Student: A glycine, with no side chain to cover its backbone, lies in a strand at the binding site of our target, a DUF4926 domain-containing protein from Ferruginibacter.

The target sequence is: MKYSTGQIVTLLNTEYKPAGRAVICRYEKNSHKYEVDFIYPDREKADKITVPEERLILVSDYVHS

The starting antibody Fv is: VH: QVQLVQSGAEVKKPGSSVKVSCKASGGSISNYVISWVRQAPGQGLEWMGWIIPVDGYTNYAQKFQGRVIITADESSNTAYMELNSLKSEDTAVYYCAKLQGPEDDDDEDYYNPGLGIWGQGTMVTVSS VL: DIVLTQTPLSLPVSLGDQASISCRSSQSLLDSDGDNDLHWYLQKPGQSPKLLIYKASNRASGVPDRFSGSGSGTDFTLKISRVEAEDLGVYFCSQSSRYLRATFGAGTKLELK

Predicted starting complex, target first:
């Protein structure tokens, strides 16, 4: 398991481009996917989604690349 | 386990500023939200804002917007809260706090959005 | 802004009593997963707050099972089945529903009769 619950990551969209910050809510062992909650200060908290690990990167990796 | 240690008590005059530090040990704070909460004597808890240290992204309570500046320094594993234009009503204990990270990578840890790790608090007294 | 209203503000008890503290939210705290973003803290005199319950009903690590949380939407309750001396202090409810922007109830002081 690469990411810990409560950790902030960068979520990638379906084109694998940065979409924003998300918090790791849960790891689903059977599907090998993460449930994340999208952090967006000017929107409603409604964007919980489950994505494969490949749709997530460290915030530091985005900032440095 | 992560521990948060804050700078010492301060006495300030009205109109001045204070900057409180919150140094972490036992784990990196870079990828976690660090929150600042204050408590006036005999009063309840009041959230001030938070920061994501790795990129400096902040979110402030409306009441403090324009007076509070929250920053972080990843190299020292330290977050800072600066409050400007101090008034006597800003006399309070100021806390930094963090979501608790998992203890074991194999756990099916349920997401805990509560503030599980708190600094010891910093008393700031504003008086003439 | 979400407002949390705690009742009672003061709760005198004898050791061994059951205690019950209420928290009402001005807006529903239920998220799309069916979780309630309502948390409970205990603050003892001279100490930092300590997380007791997260997401309405989940005990934080190391919290005794005499503490239980319940409720959904706007109405929440913290119960202590048998009050011990170490349980005395001020209890706060807190919400984090919108991007971890917290608000806190005014607190309930649990104190000896």
């Amino acid at each position: 398991m690469k990411y810990s619950t409560g950790q902030i990551v960068t979520l990638l969209n379906t084109e694998y481009k940065p979409a924003g910050r998300a918090v790791i809510c849960r790891y689903e062992k059977n599907s090998h996917k993460y449930e994340v909650d999208f952090i967006y200060p000017d929107r409603e908290k409604a964007d919980k989604i489950t994505v494969p690990e490949e749709r997530l990167i460290l915030v530091s990796d985005y900032v440095h690349s | 386990q992560v521990q948060l240690v804050q700078s010492g008590a301060e006495v300030k005059k009205p109109g001045s500023s204070v900057k409180v530090s919150c140094k972490a040990s036992g784990g990196s704070i870079s990828n976690y939200v660090i929150s600042w909460v204050r408590q006036a004597p005999g009063q309840g808890l009041e959230w001030m804002g938070w920061i994501i240290p790795v990129d400096g992204y902040t979110n402030y309570a409306q009441k403090f917007q324009g007076r509070v500046i929250i920053t972080a320094d990843e190299s020292s594993n330290t977050a800072y809260m600066e409050l400007n234009s101090l008034k006597s009503e800003d006399t309070a204990v100021y806390y930094c706090a963090k979501l608790q990270g998992p203890e074991d990578d194999d756990d099916e840890d349920y997401y805990n959005p509560g503030l599980g790790i708190w600094g010891q608090g910093t008393m700031v007294t504003v008086s003439s | 802004d979400i407002v949390l209203t705690q009742t009672p503000l003061s709760l005198p008890v004898s050791l061994g009593d059951q205690a019950s503290i209420s928290c009402r939210s001005s807006q529903s705290l239920l998220d799309s997963d069916g979780d309630n973003d309502l948390h409970w803290y205990l603050q003892k005199p001279g100490q930092s707050p300590k997380l007791l319950i997260y997401k309405a009903s989940n005990r934080a690590s190391g919290v005794p099972d005499r503490f239980s949380g319940s409720g959904s939407g706007t109405d929440f309750t913290l119960k202590i089945s048998r009050v011990e001396a170490e349980d005395l202090g001020v209890y706060f409810c807190s919400q984090s529903s919108r991007y971890l922007r917290a608000t806190f109830g005014a607190g309930t002081k649990l104190e000896l009769k």

How should I read the comparisons?

Tutor: Every structure and every gain or loss in binding is computed, with no measurement to confirm it. Each round is compared with the working design, the best so far. Numbering is sequential along each chain.

Student: What do heavy Y32E and Y57R do?

Tutor: They are predicted to weaken binding greatly. Heavy Y32 in CDR-H1 rests against target G6 and Q7, and heavy Y57 in CDR-H2 against target R21 and P41. The variant cannot be placed reliably, so repulsion between the arginines is only an inference.

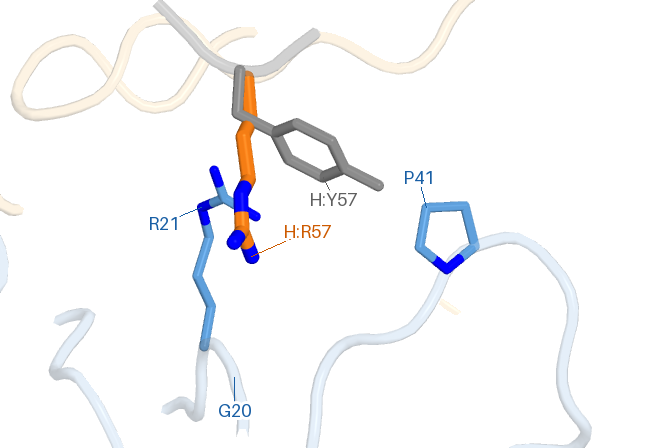
Heavy Y57R is overlaid on the earlier pose, with the old side chain gray, the new one orange and target G20, R21 and P41 blue. The close-ups each come from a single predicted structure, whose polar contacts are dashed; the discussion ignores those that don't recur across predictions.

Student: And heavy N31L with light K55Y?

Tutor: That pair scores far below the working design. Originally, heavy N31 shares a backbone hydrogen bond with target I8, and light K55 sits near target K48. Removing that like charge sounds attractive, but no trustworthy pose emerges to explain the loss.

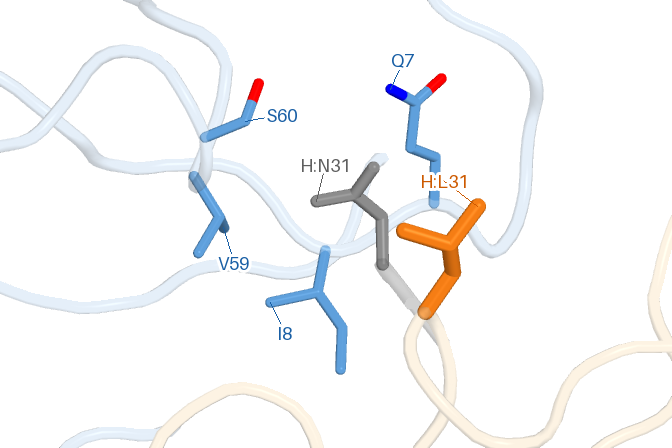
Heavy N31L appears with target Q7, I8, V59 and S60.

Student: How about heavy D106E and Y111K, in CDR-H3?

Tutor: They are predicted to be very harmful. Heavy D106 has no steady partner, whereas heavy Y111 covers target G6, V23 and C25. Lysine probably suits that uncharged strand surface poorly, though its placement is uncertain.

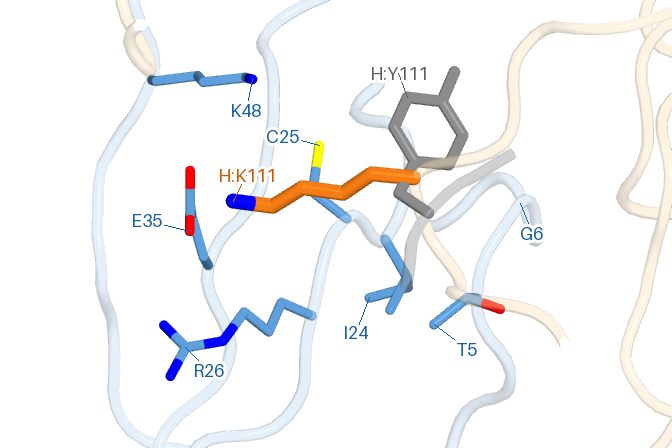
Heavy Y111K is overlaid on the earlier pose near target G6, I24 and C25.

Student: Heavy L99M with light Y99I?

Tutor: This is predicted to improve binding, and both substitutions enter the working design. Methionine settles against target G6, which leucine only grazes. In CDR-L3, isoleucine keeps target I39 but loses tyrosine's contacts with Y40, P41, R43 and E44. Light K55 also no longer sits near target K48. Closer packing and less repulsion may outweigh the losses.

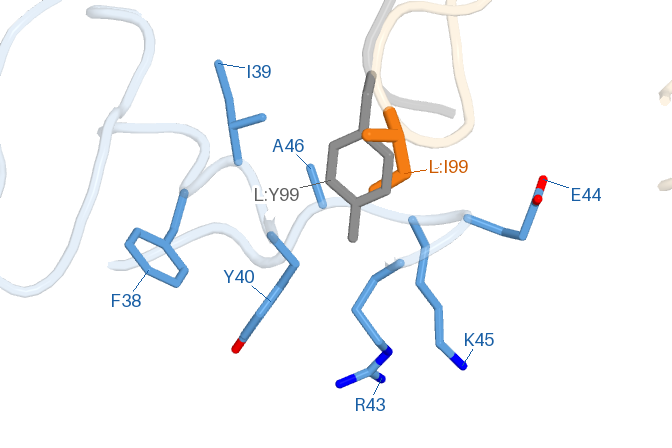
Light Y99I is shown with target I39, Y40, R43 and E44.

Student: What follows from heavy Y57E and Y111M?

Tutor: They are predicted to destabilize the complex severely. In the working design, heavy Y57 touches target R21 and hydrogen-bonds to the P41 backbone, while heavy Y111 covers the glycine patch. No dependable pose results, perhaps because flexible chains replace two broad rings.

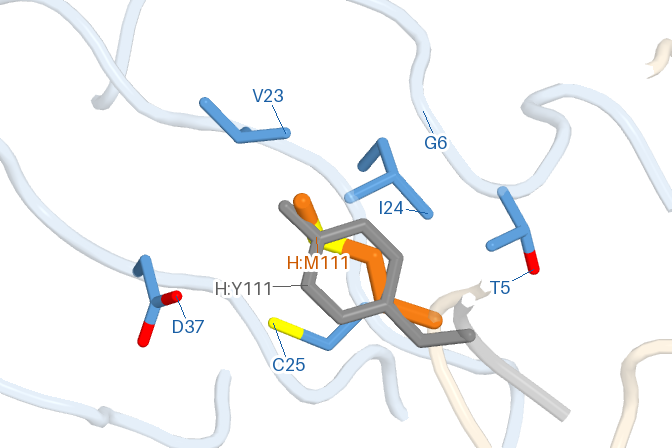
Heavy Y111M appears beside target G6, V23 and C25.

Student: Heavy Y57R with light R98L?

Tutor: The variant scores far below the working design. Its pose is unresolved, but light R98 has no stable contact to lose, so suspicion falls on placing arginine beside target R21.

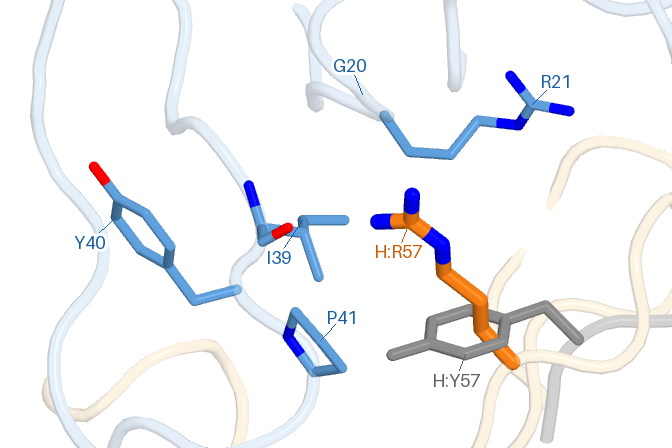
Heavy Y57R is drawn with target R21, Y40 and P41.

Student: What about heavy Y57S and D109T?

Tutor: They are predicted to impair binding. Serine loses the contacts with target R21 and P41, probably because it is too short. Heavy position 109 merely goes from brushing target R26 and Y27 to brushing C25 and R26.

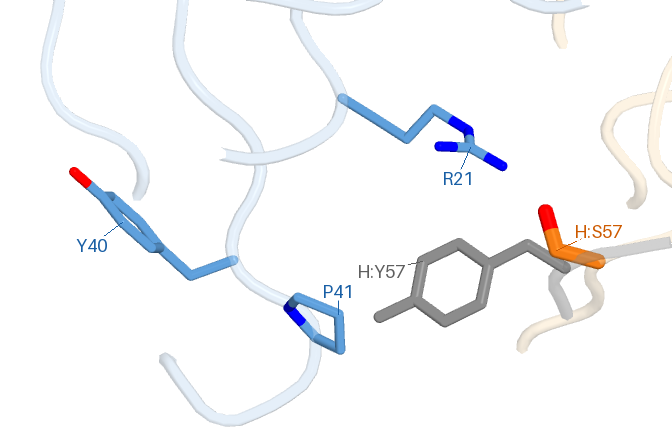
Heavy Y57S is shown near target R21, Y40 and P41.

Student: Heavy Y110I and light R98F?

Tutor: These are predicted to be harmless, with no clear gain, so neither is kept. Heavy I110 forms a backbone hydrogen bond to target T5, which tyrosine hardly reaches, and light F98 meets target V23 where arginine has no steady partner. Added contacts need not mean a better design.

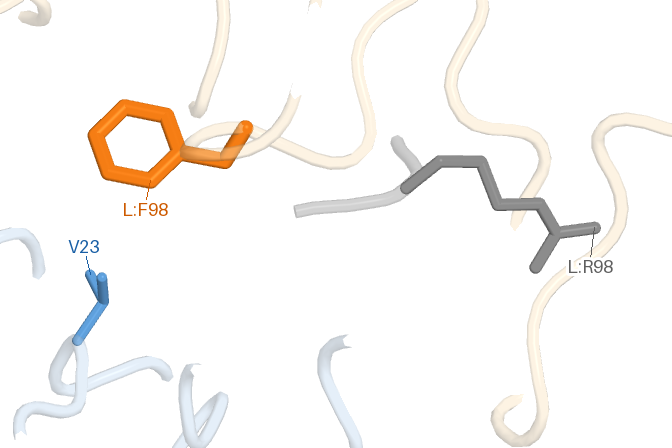
Light R98F appears by target V23, with the old binder overlaid on the new pose.

Student: And heavy Y111S with light I99R?

Tutor: They are predicted to weaken binding sharply. The ring over target G6, V23 and C25 goes, as does the isoleucine against target I39. Polar replacements plausibly suit neither patch, although the new geometry is uncertain.

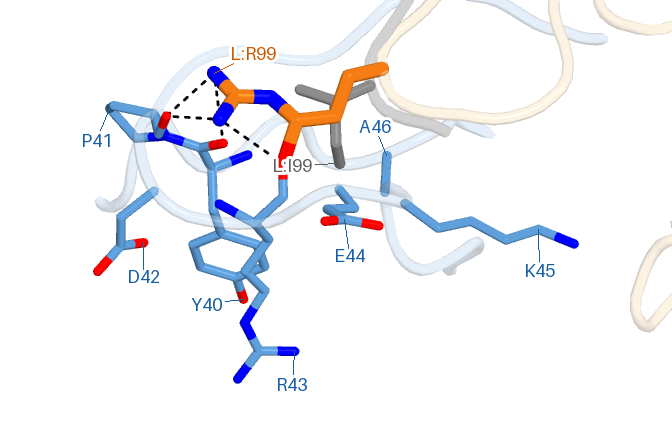
Light I99R is drawn with target Y40, P41, R43 and E44.

Student: How do heavy Y32H and Y111I fare?

Tutor: They score far below the working design. Both original tyrosines lie against target G6, and the variant has no reliable pose. Isoleucine is hydrophobic, so shape may matter too, but the histidine could share the blame.

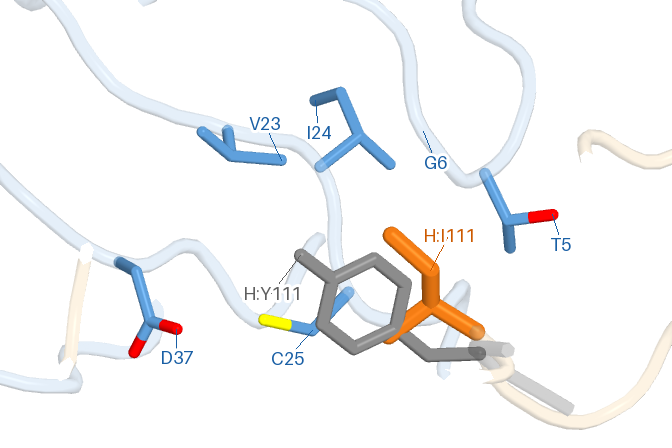
Heavy Y111I is shown with target G6, V23 and C25.

Student: Heavy N31V with light I99Y?

Tutor: This pair is predicted to strengthen binding and is carried forward. Valine, which favors extended backbones, keeps the bond to target I8 and adds packing against Q7. The restored tyrosine reaches beyond target I39 to Y40 and P41, and hydrogen-bonds to the backbones of Y40, R43 and K45. Elsewhere, heavy W50 regains target I39, and light S32 engages target D47 and K48. Either substitution could drive the gain.

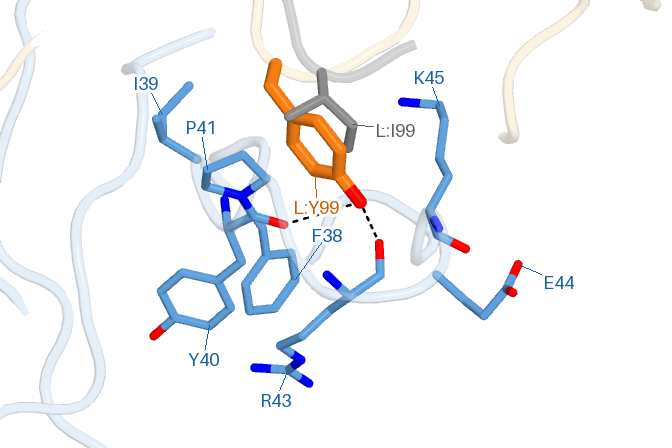
Light I99Y appears among target I39, Y40, P41, R43 and K45.

Student: What about heavy Y111H and light L100I?

Tutor: They are predicted to destabilize the complex greatly. Histidine keeps tyrosine's packing partners and adds hydrogen bonds to the target G6 and C25 backbones, while light position 100 leaves target I39 for R43 through A46. The pose shifts, bringing CDR-H2 onto target R43 and costing the heavy W50 and light S32 contacts. That rearrangement may outweigh the new bonds.

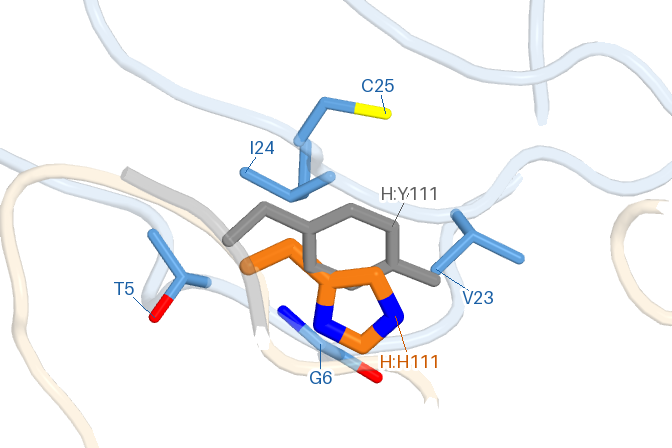
Heavy Y111H is drawn beside target G6, V23 and C25.

Student: Heavy G101Q and light R98W?

Tutor: They are predicted to be helpful, and both join the working design. Light R98 by now touches target K45; tryptophan spans E44 and K45, possibly lying along their aliphatic stems. Light Y99 also gains target F38. Heavy position 101 has no steady contact before or after, though an indirect contribution remains possible.

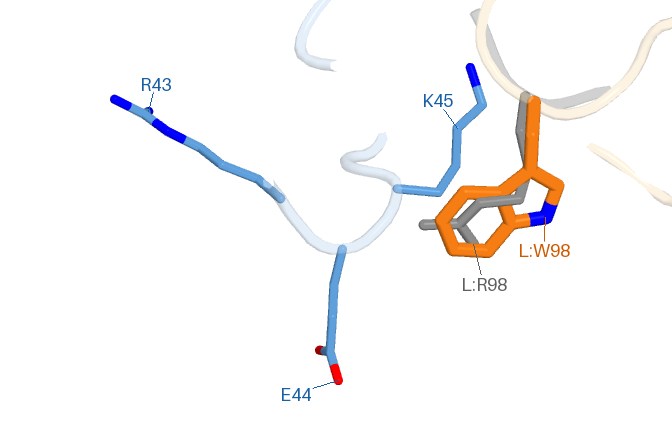
Light R98W is shown with target R43, E44 and K45.

Student: Heavy I52Y with light W98K?

Tutor: That combination is predicted to impair binding severely. Heavy I52 fits against target I8, where tyrosine may be too bulky, and lysine would put a positive charge near target K45. Without a credible pose, both explanations are tentative.

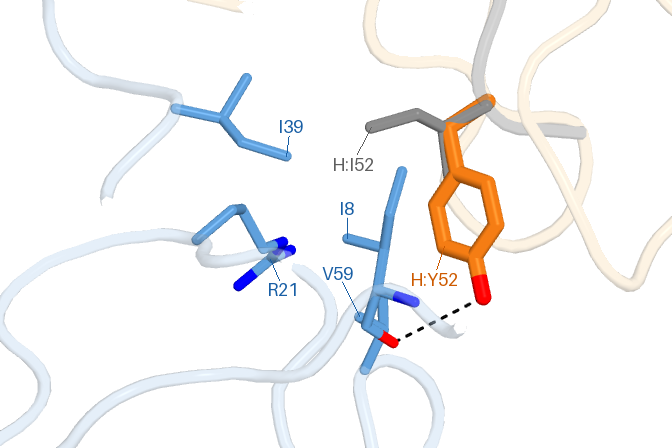
Heavy I52Y appears with target I8, R21, I39 and V59.

Student: And heavy I52V with Y57T?

Tutor: They score far below the working design. Valine still touches target I8, while threonine contacts target Y40 instead of R21. Losing the ring against that arginine is the likelier cause.

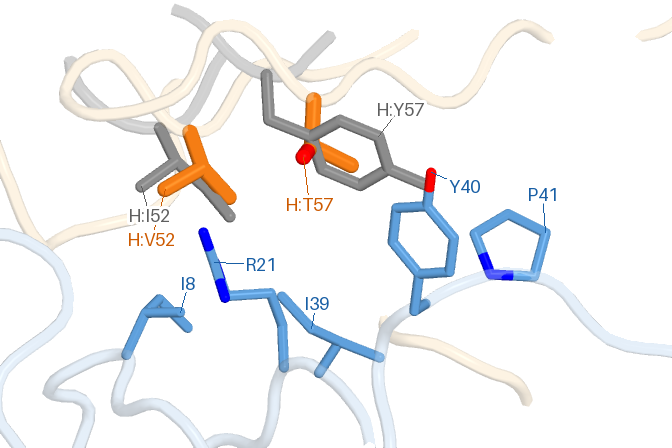
Heavy I52V and Y57T are drawn with target I8, R21 and Y40.

Student: What do heavy D106E and D109N do?

Tutor: They score about level with the working design and are not kept. Glutamate loses a faint contact with target K29, and asparagine bonds to the target Y27 backbone where aspartate has no steady partner. These positions seem peripheral.

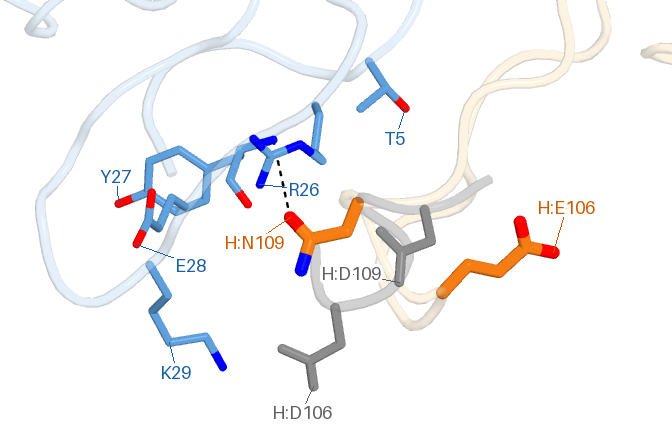
Heavy D109N and D106E appear near target Y27, E28 and K29.

Student: Heavy Y57R with light Y99P?

Tutor: This is predicted to be very harmful. Packing against target R21 gives way to neighboring like charges. Proline retains only target I39, losing tyrosine's hydrogen bonds to the loop, and light K55 again approaches target K48. New light W98 contacts with target F38 and D42 apparently cannot compensate.

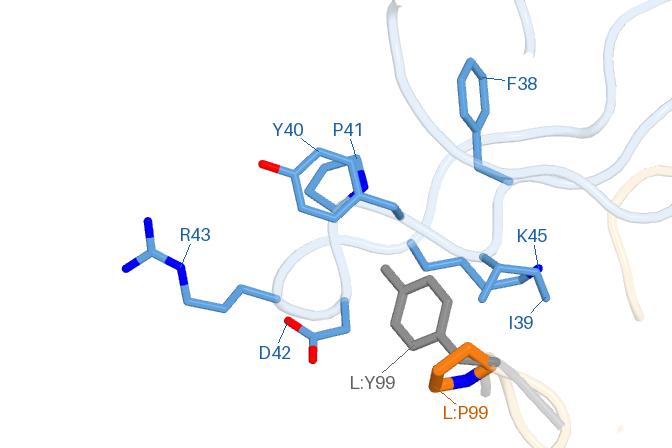
Light Y99P is shown with target F38, I39, Y40 and P41.

Student: How about heavy V54F and D106S?

Tutor: They are predicted to weaken binding greatly. Phenylalanine keeps valine's partners, target V59 and S60, and serine loses only a glancing touch on target K29. Heavy Y110 gains a backbone bond to target T5, while light Y99 loses target I39. These contacts hardly explain so large a drop.

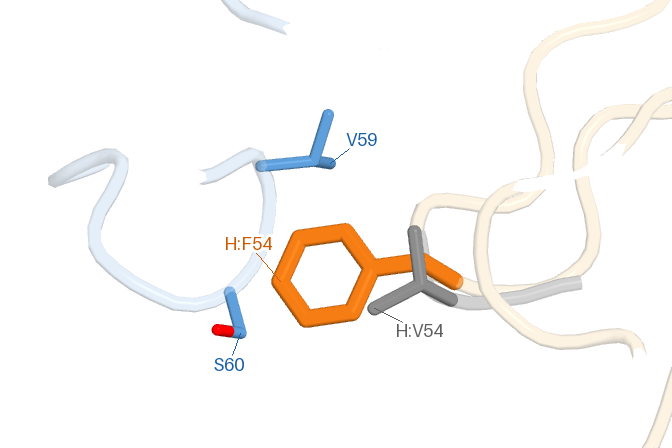
Heavy V54F appears beside target V59 and S60.

Student: Which design comes out best overall?

Tutor: The one carrying heavy N31V, L99M and G101Q with light R98W, and with light Y99 restored. It scores far above the start, and its interface is predicted with confidence.

Its sequence is: VH: QVQLVQSGAEVKKPGSSVKVSCKASGGSISVYVISWVRQAPGQGLEWMGWIIPVDGYTNYAQKFQGRVIITADESSNTAYMELNSLKSEDTAVYYCAKMQQPEDDDDEDYYNPGLGIWGQGTMVTVSS VL: DIVLTQTPLSLPVSLGDQASISCRSSQSLLDSDGDNDLHWYLQKPGQSPKLLIYKASNRASGVPDRFSGSGSGTDFTLKISRVEAEDLGVYFCSQSSWYLRATFGAGTKLELK

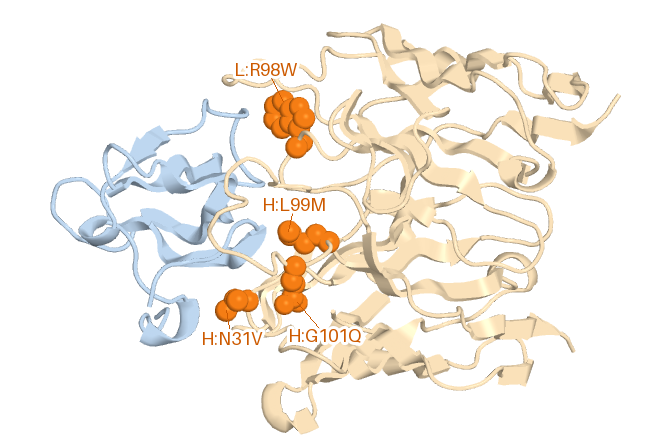
The whole final complex shows the target pale blue, the binder pale orange and side chains that differ from the start as orange spheres.

Student: So what does this target want from a binder?

Tutor: The predictions favor tyrosine at heavy 111 over target G6, V23 and C25, and at heavy 57 against target R21. Every round replacing either scores below the working design, although substitutions always come in pairs. Around target G6, Q7 and I8, they favor heavy V31 with its backbone bond, aromatic Y32, and nonpolar I52 and M99.

Along target F38 through K45, they favor large aromatics at light 98 and 99, although isoleucine at 99 features in one improvement. Acidic heavy D55 and light D31 and D33 keep salt bridges to target R21 and K48, respectively, but go untested. The predictions argue against positive charge beside target R21 and, more tentatively, bulky rings at heavy 52 and 54 or new hydrogen bonds that come with a shifted pose.